# A nanobody against a Streptomyces serine/threonine protein kinase

The binder covers a surface built mostly of β-strands on a Streptomyces serine/threonine protein kinase, where aromatic and aliphatic side chains lie among a few charged ones. The target sequence may represent just one domain of the protein.

Target: MGQPPHPYAQPQAAPGAPGAPDQGPEFLAVDRHNSVVIDINGVAFEDHGIAIDFTWPEIRSVHYKASGNGKSLMVAVIHLDGSFYECTVEAKPRERLHHWFAHLAQVLGYYRPMG

Starting nanobody: EVQLVESGGGLVQPGGSLRLSCAASGFPIKDYSNIHWVRRAPGKGEELVARLNPNFGLTYYADSVKGRFTISADISKNTAYLQMNSLRVEDTAVYYCARSEGGIGGSFNIEYFEHWGQGTLVTVSS

Structure prediction before any mutation:
Amino acid sequence: MGQPPHPYAQPQAAPGAPGAPDQGPEFLAVDRHNSVVIDINGVAFEDHGIAIDFTWPEIRSVHYKASGNGKSLMVAVIHLDGSFYECTVEAKPRERLHHWFAHLAQVLGYYRPMG
Amino acid sequence: EVQLVESGGGLVQPGGSLRLSCAASGFPIKDYSNIHWVRRAPGKGEELVARLNPNFGLTYYADSVKGRFTISADISKNTAYLQMNSLRVEDTAVYYCARSEGGIGGSFNIEYFEHWGQGTLVTVSS
Repeated sequence: MGQPPHPYAQPQAAPGAPGAPDQGPEFLAVDRHNSVVIDINGVAFEDHGIAIDFTWPEIRSVHYKASGNGKSLMVAVIHLDGSFYECTVEAKPRERLHHWFAHLAQVLGYYRPMG
Repeated sequence: EVQLVESGGGLVQPGGSLRLSCAASGFPIKDYSNIHWVRRAPGKGEELVARLNPNFGLTYYADSVKGRFTISADISKNTAYLQMNSLRVEDTAVYYCARSEGGIGGSFNIEYFEHWGQGTLVTVSS
């Protein structure tokens, strides 16, 4: 094998050789039926088995907030064509919700810097 | 039981204004819902005119009405509104209020709208 074994999260000097590309930060929220993934590719929702993906060039904006009962993360994507999509993921335990908000803000800041 | 009742339609001259109301019952409009205004002109299909997501305060408008129409809601009255300014003959249609729940399958296509009002007629004529 012409590459180092298991190049964990470190850039390798050899072009095209290692299997560990620079991925950037990732956000994941998941519950029994739904998920929100945000990574270098864009935003992906799953809602009761129905999935949709958006690449960053397709996205006009991303918004998020807590649900009215305070138990869930709600995320919305505004597509360039003006349509919007949303996904809701319940935090269990509920304390996880503020960790999700903090992590989501950091990941969105990386991919969607202000200014 | 979910119900939507439109009102405020009528006859108006070009350049005039109307405000349509959509009174909702059976659900609070602030929770998990998208509220839509759809119109059907005589002999034509359905056109999504405006959409409000009350949770995020996000709006959508068809290009044909941008700058002239405004969707809004009064949470305390559980009512959505469509303010229509600078009306044109082409705005003549039956206007329907409709609801879809949030999510990826229900909020993006008129076919997925779950509940509809009976409509209110707007006629723009000299």

All structures and binding effects described here are inferred by computation, not observed in experiments. Numbering is sequential along each chain and follows no antibody scheme. Each candidate is compared with the baseline, the best design up to that point.

## CDR2 and CDR3 against the strands

The first candidate combines F56Q and F108Y, and the modelled interface deteriorates sharply. In the baseline, CDR2's Phe56 lies against target His63, Tyr64, Lys65, Met74, Val75 and Ala76, while CDR3's Phe108 only grazes target Phe84. The candidate cannot be placed reliably, plausibly because glutamine lacks the broad nonpolar face that covers this patch.

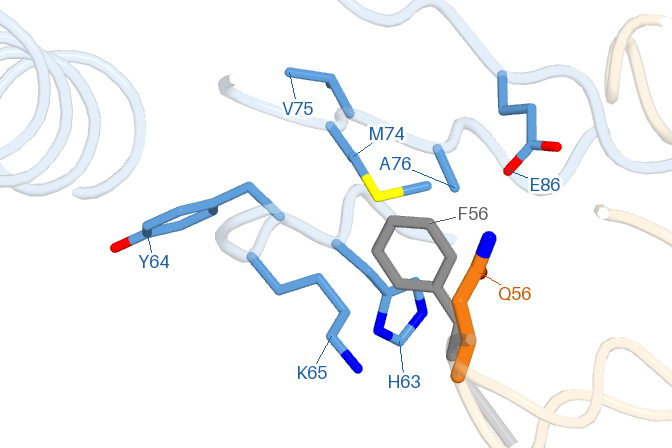
F56Q overlaid on the baseline pose, with the old side chain gray, the new one orange, and target residues including His63, Lys65 and Met74 blue. Here and below, any dashes link polar atoms that lie close in one sampled model; the description keeps to bonds found in a majority of the models.

N55H with G103D brings a large deterioration. Binder Asn55 normally makes a backbone hydrogen bond with target Lys65 and touches Met74, and binder Gly103 skims target Asp47 and Glu86. No dependable pose emerges, so repulsion between the new aspartate and those acids is only one possible cause.

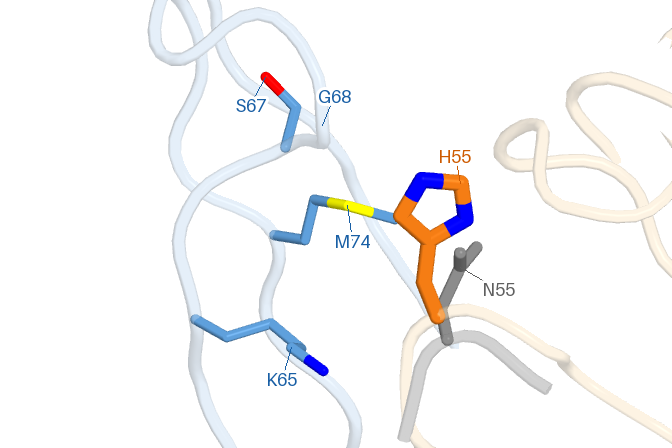
N55H beside target Lys65, Ser67 and Met74.

With F56Y and G103R, the modelled interface again deteriorates greatly, and the binder's placement is uncertain. Tyrosine keeps the ring at position 56 but adds a hydroxyl that may not fit. Arginine complements the target acids near position 103 in charge, yet may need more room than glycine leaves.

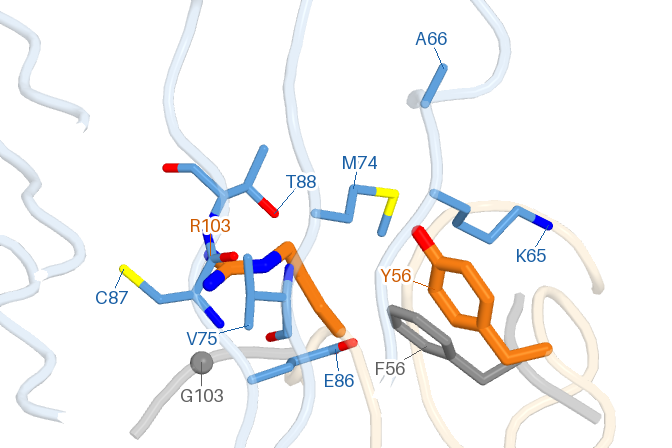
F56Y and G103R overlaid on the baseline pose, with target Lys65, Met74, Glu86 and Thr88.

The next candidate carries N53S and G105R, and the modelled interface improves. Binder Ser53 does the asparagine's job with a shorter side chain, touching target Phe84 and hydrogen-bonding to Glu86. Where binder Gly105 has no lasting contact, arginine brushes target Asp47, His48 and Ile50, perhaps offering favorable charge and some nonpolar surface. Either mutation could be responsible, and both enter the baseline.

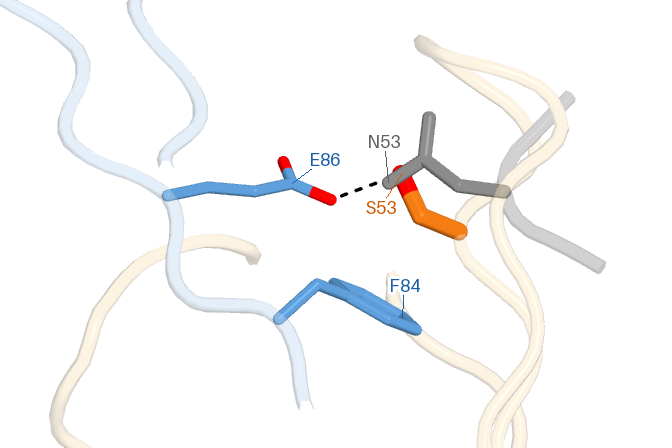
N53S beside target Phe84 and Glu86.

## CDR1 and the strands around target Met74 and Phe84

Pairing Y32R with F108Y improves the modelled interface greatly. In CDR1, Tyr32 hydrogen-bonds to target Ser67 and touches Met74, whereas arginine bonds to target Ser72 and rests on Thr88. Binder Phe108, which in this baseline meets target Ile50, Ile52 and Tyr85, becomes a tyrosine lying along target Ser83, Phe84 and Tyr85, with a hydrogen bond to the Phe84 backbone. A ring with a polar tip plausibly suits a strand with accessible backbone, though the two effects cannot be separated. Both mutations are carried forward.

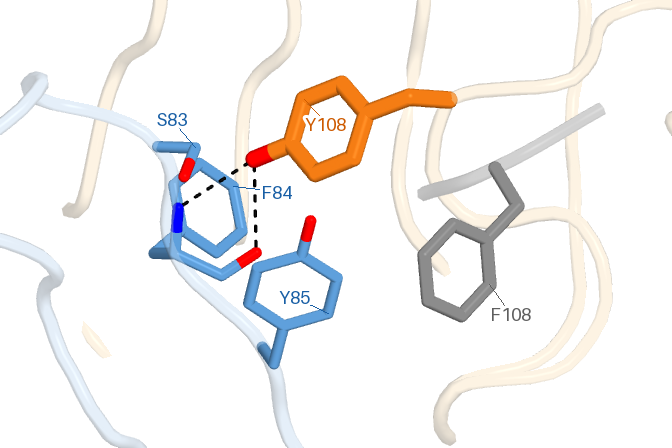
F108Y with target Ser83, Phe84 and Tyr85, the previous binder superimposed on the new pose.

Under L52N and F56M, the modelled interface deteriorates severely, leaving no trustworthy pose. Binder Leu52 has only a glancing contact with target Phe84, although a polar replacement might unsettle CDR2. Methionine keeps position 56 hydrophobic, which suggests that the flat shape of phenylalanine matters too.

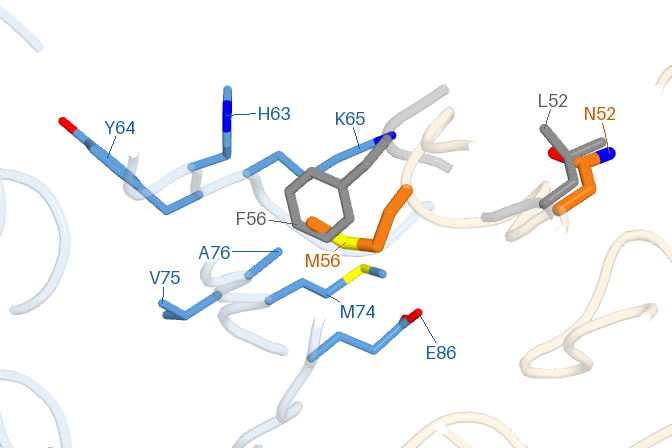
F56M and L52N, with target residues including His63, Lys65, Met74 and Ala76.

R32K plus G103K causes a steep deterioration, and the binder finds no reliable position. Lysine preserves the charge at position 32 but may not reproduce arginine's contacts with target Ser72 and Thr88. Binder Gly103, close to target Asp47 and Glu86, again gives way to a larger residue, hinting that space or backbone flexibility outweighs charge there.

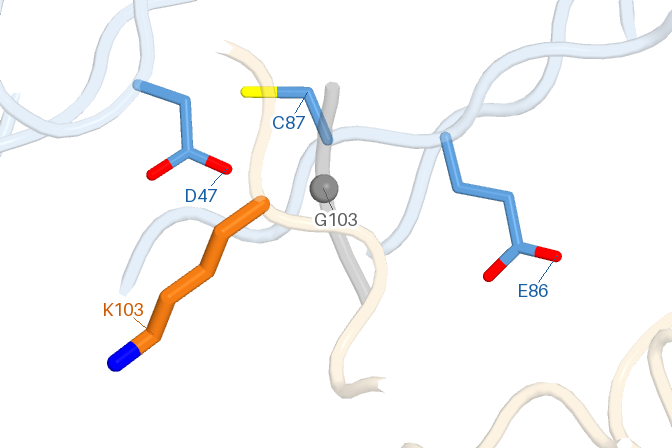
G103K overlaid on the baseline pose, near target Asp47, Glu86 and Cys87.

With L58I and S107T, the modelled interface deteriorates markedly. Binder Ile58 keeps leucine's contacts with target Ile78 and Phe84 and adds His63, but binder Thr107 loses serine's contact with target Tyr85. Elsewhere, binder Arg51 lets go of target Phe84, and binder Arg32 trades target Thr88 for a salt bridge with Asp47. Both new side chains branch next to the backbone, which may shift how the loops sit.

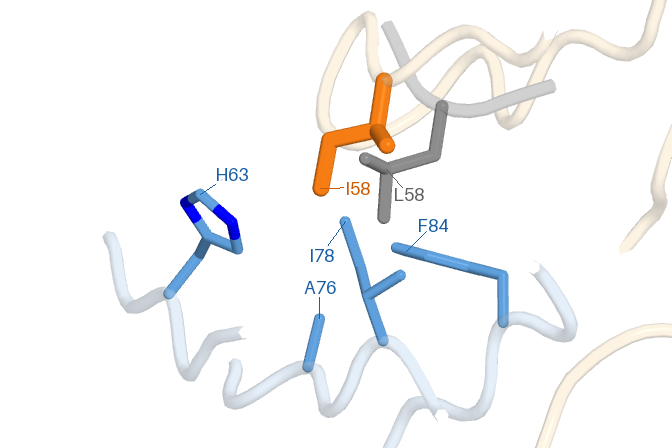
L58I among target His63, Ala76, Ile78 and Phe84.

N34D and F56E together produce a large deterioration, with no credible docked arrangement. Glutamate puts a charge where the binder's ring covers target Met74, Val75 and Ala76. Binder Asn34 lightly contacts target Phe84 and Glu86, so an aspartate there may also be repelled.

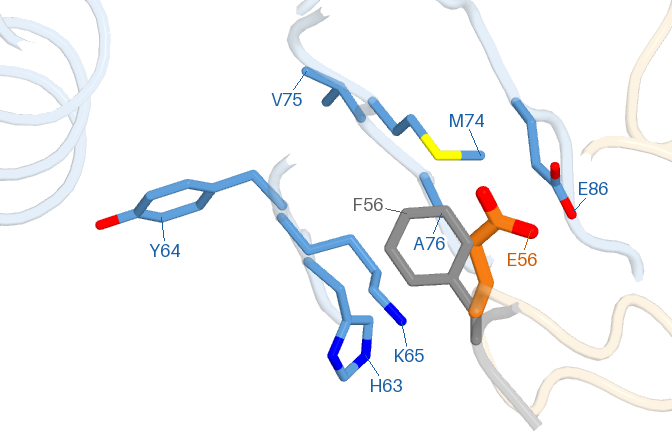
F56E overlaid on the baseline pose, with target residues including Lys65, Met74, Ala76 and Glu86.

## CDR3 and the patch around target Ile50

T59E with R105I leaves the modelled interface essentially unchanged, and the baseline stays. Binder position 59 remains at the fringe, just reaching target Phe84. Binder Ile105 leans on target Ile50 as arginine does, suggesting that nonpolar contact serves here without a positive charge.

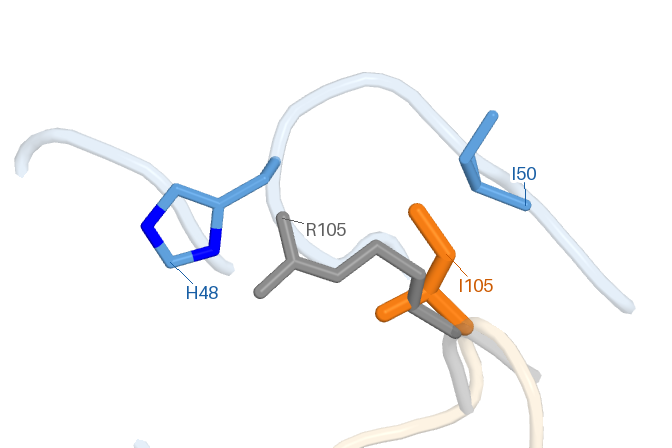
R105I beside target His48 and Ile50.

When the mutations are R105Y and S107E, the modelled interface deteriorates. Binder Tyr105 only skims target Asp47 and Ile50, and binder Glu107 gives up the contact with target Tyr85. Binder Ile104 also loses its backbone hydrogen bond with target Asp47, consistent with a more loosely seated CDR3.

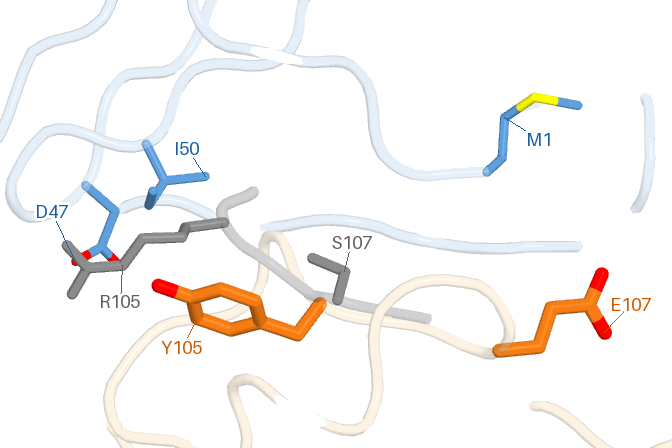
R105Y and S107E with target Asp47 and Ile50, the baseline superimposed on the new pose.

For N34L with R105G, the deterioration is severe. Binder Leu34 sits more firmly against target Phe84 than asparagine does, but binder Gly105 has no side chain to offer target Ile50. Binder Arg51 moves its hydrogen bond from the target's Phe84 backbone to that of Gly82, while binder Arg32 and Tyr60 lose target Thr88 and Ser83, respectively. These scattered losses may outweigh the local gain.

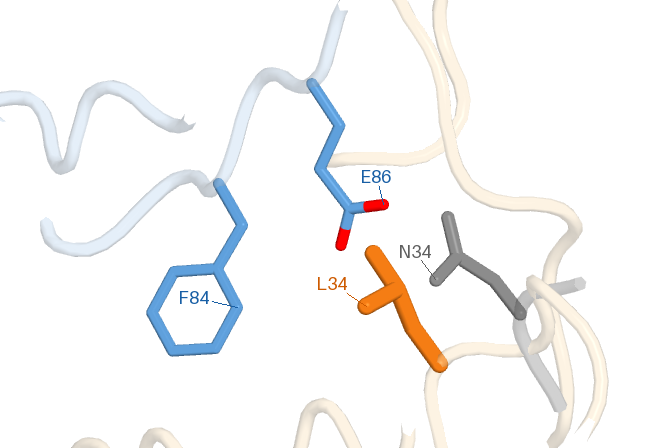
N34L beside target Phe84 and Glu86.

## The target strand from Gly82 to Glu86

R51Y and I104W make the modelled interface deteriorate. Binder Tyr51 preserves arginine's packing and hydrogen bond with target Phe84. Binder Trp104 retains isoleucine's contacts with target Phe45, Asp47, Ile50 and Ile52 and extends to Tyr85, Glu86 and Cys87, its backbone bonding to Glu86 instead of Asp47. However, binder Tyr108 loses target Ser83 and Phe84, so the added bulk may come at a neighbor's expense.

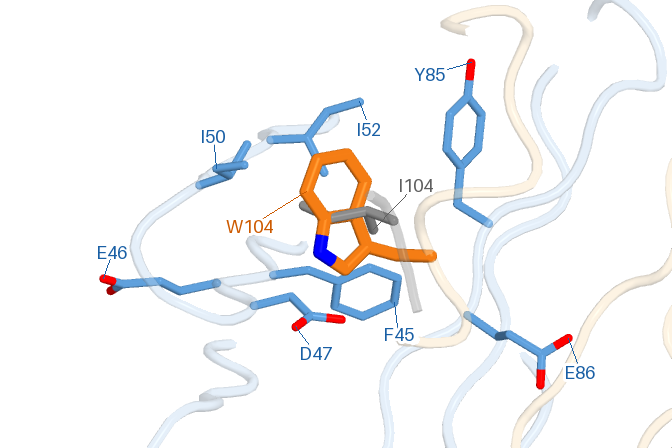
I104W among target Phe45, Asp47, Ile50, Ile52, Tyr85 and Glu86.

With R51W and T59V, the modelled interface deteriorates sharply. Binder Trp51 still touches target Phe84 and reaches Ile78, but its hydrogen bond moves to the target's Gly82 backbone. Binder Val59 loses threonine's faint contacts. Binder Ser53 also loses its bond to target Glu86, and binder Asn55 leaves target Met74, as though the large indole displaces CDR2.

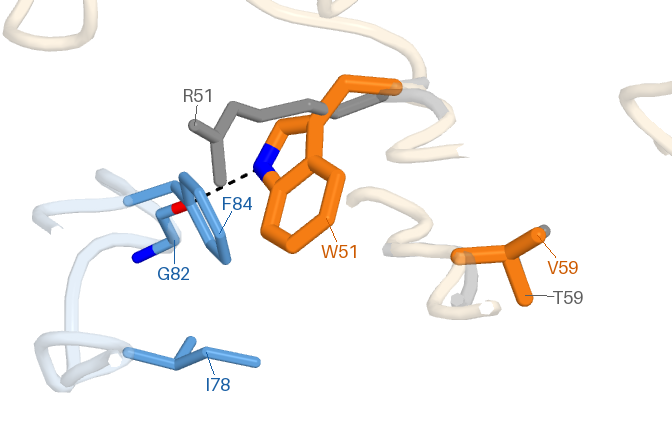
R51W and T59V with target Ile78, Gly82 and Phe84, the baseline superimposed on the new pose.

S107G with Y108G leads to a deterioration. Binder Gly107 keeps only a light touch on target Phe84 and Tyr85, and binder Gly108 forfeits the tyrosine's packing and hydrogen bond along that strand. Binder Ile104 switches its backbone bond from target Asp47 to Glu86. Lost surface and a floppier loop are both plausible causes.

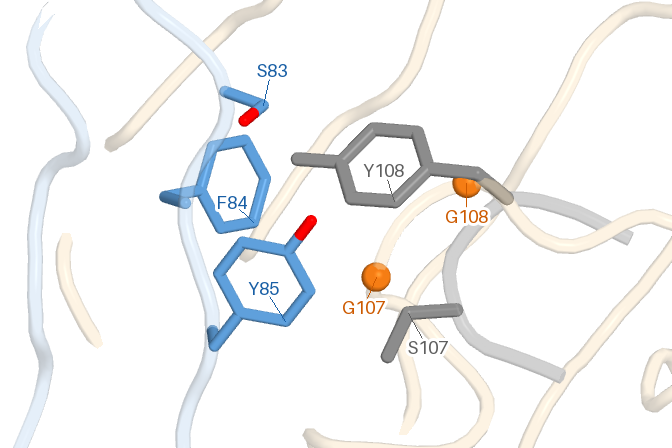
Y108G and S107G beside target Ser83, Phe84 and Tyr85.

## The interface as a whole

The best design carries Y32R, N53S, G105R and F108Y. Its modelled interface is greatly improved over the start and is predicted with moderate confidence.

Best design: EVQLVESGGGLVQPGGSLRLSCAASGFPIKDRSNIHWVRRAPGKGEELVARLSPNFGLTYYADSVKGRFTISADISKNTAYLQMNSLRVEDTAVYYCARSEGGIRGSYNIEYFEHWGQGTLVTVSS

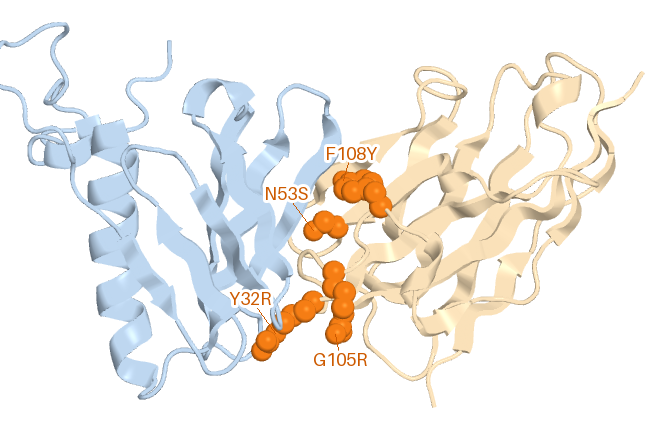
The whole final complex, with the target pale blue, the binder pale orange, and side chains that differ from the start as orange spheres.

The predictions favor two hydrophobic anchors on the binder: phenylalanine at 56, over the target strands bearing Lys65 and Met74, and isoleucine at 104, against target Phe45, Ile50 and Ile52. Around target Phe84, they favor binder Arg51 and Tyr108, which combine packing with hydrogen bonds to the target backbone, supported by binder Leu58, Tyr60 and a small Ser107. They also favor a short hydrogen-bonding side chain at binder position 53 for target Glu86, arginine at 32 to reach target Ser72, and arginine or isoleucine at 105 to cover target Ile50. Binder Lys30 remains near the like charge of target Lys65, with untested consequences.

The predictions disfavor replacing binder Phe56, putting charged side chains at Gly103, placing aromatics at 51, or stripping the side chains from 105, 107 and 108. Because every candidate changes a pair of residues, these preferences are inferences. Overall, the predictions favor keeping the network around target Phe84 intact over adding contacts that disturb it.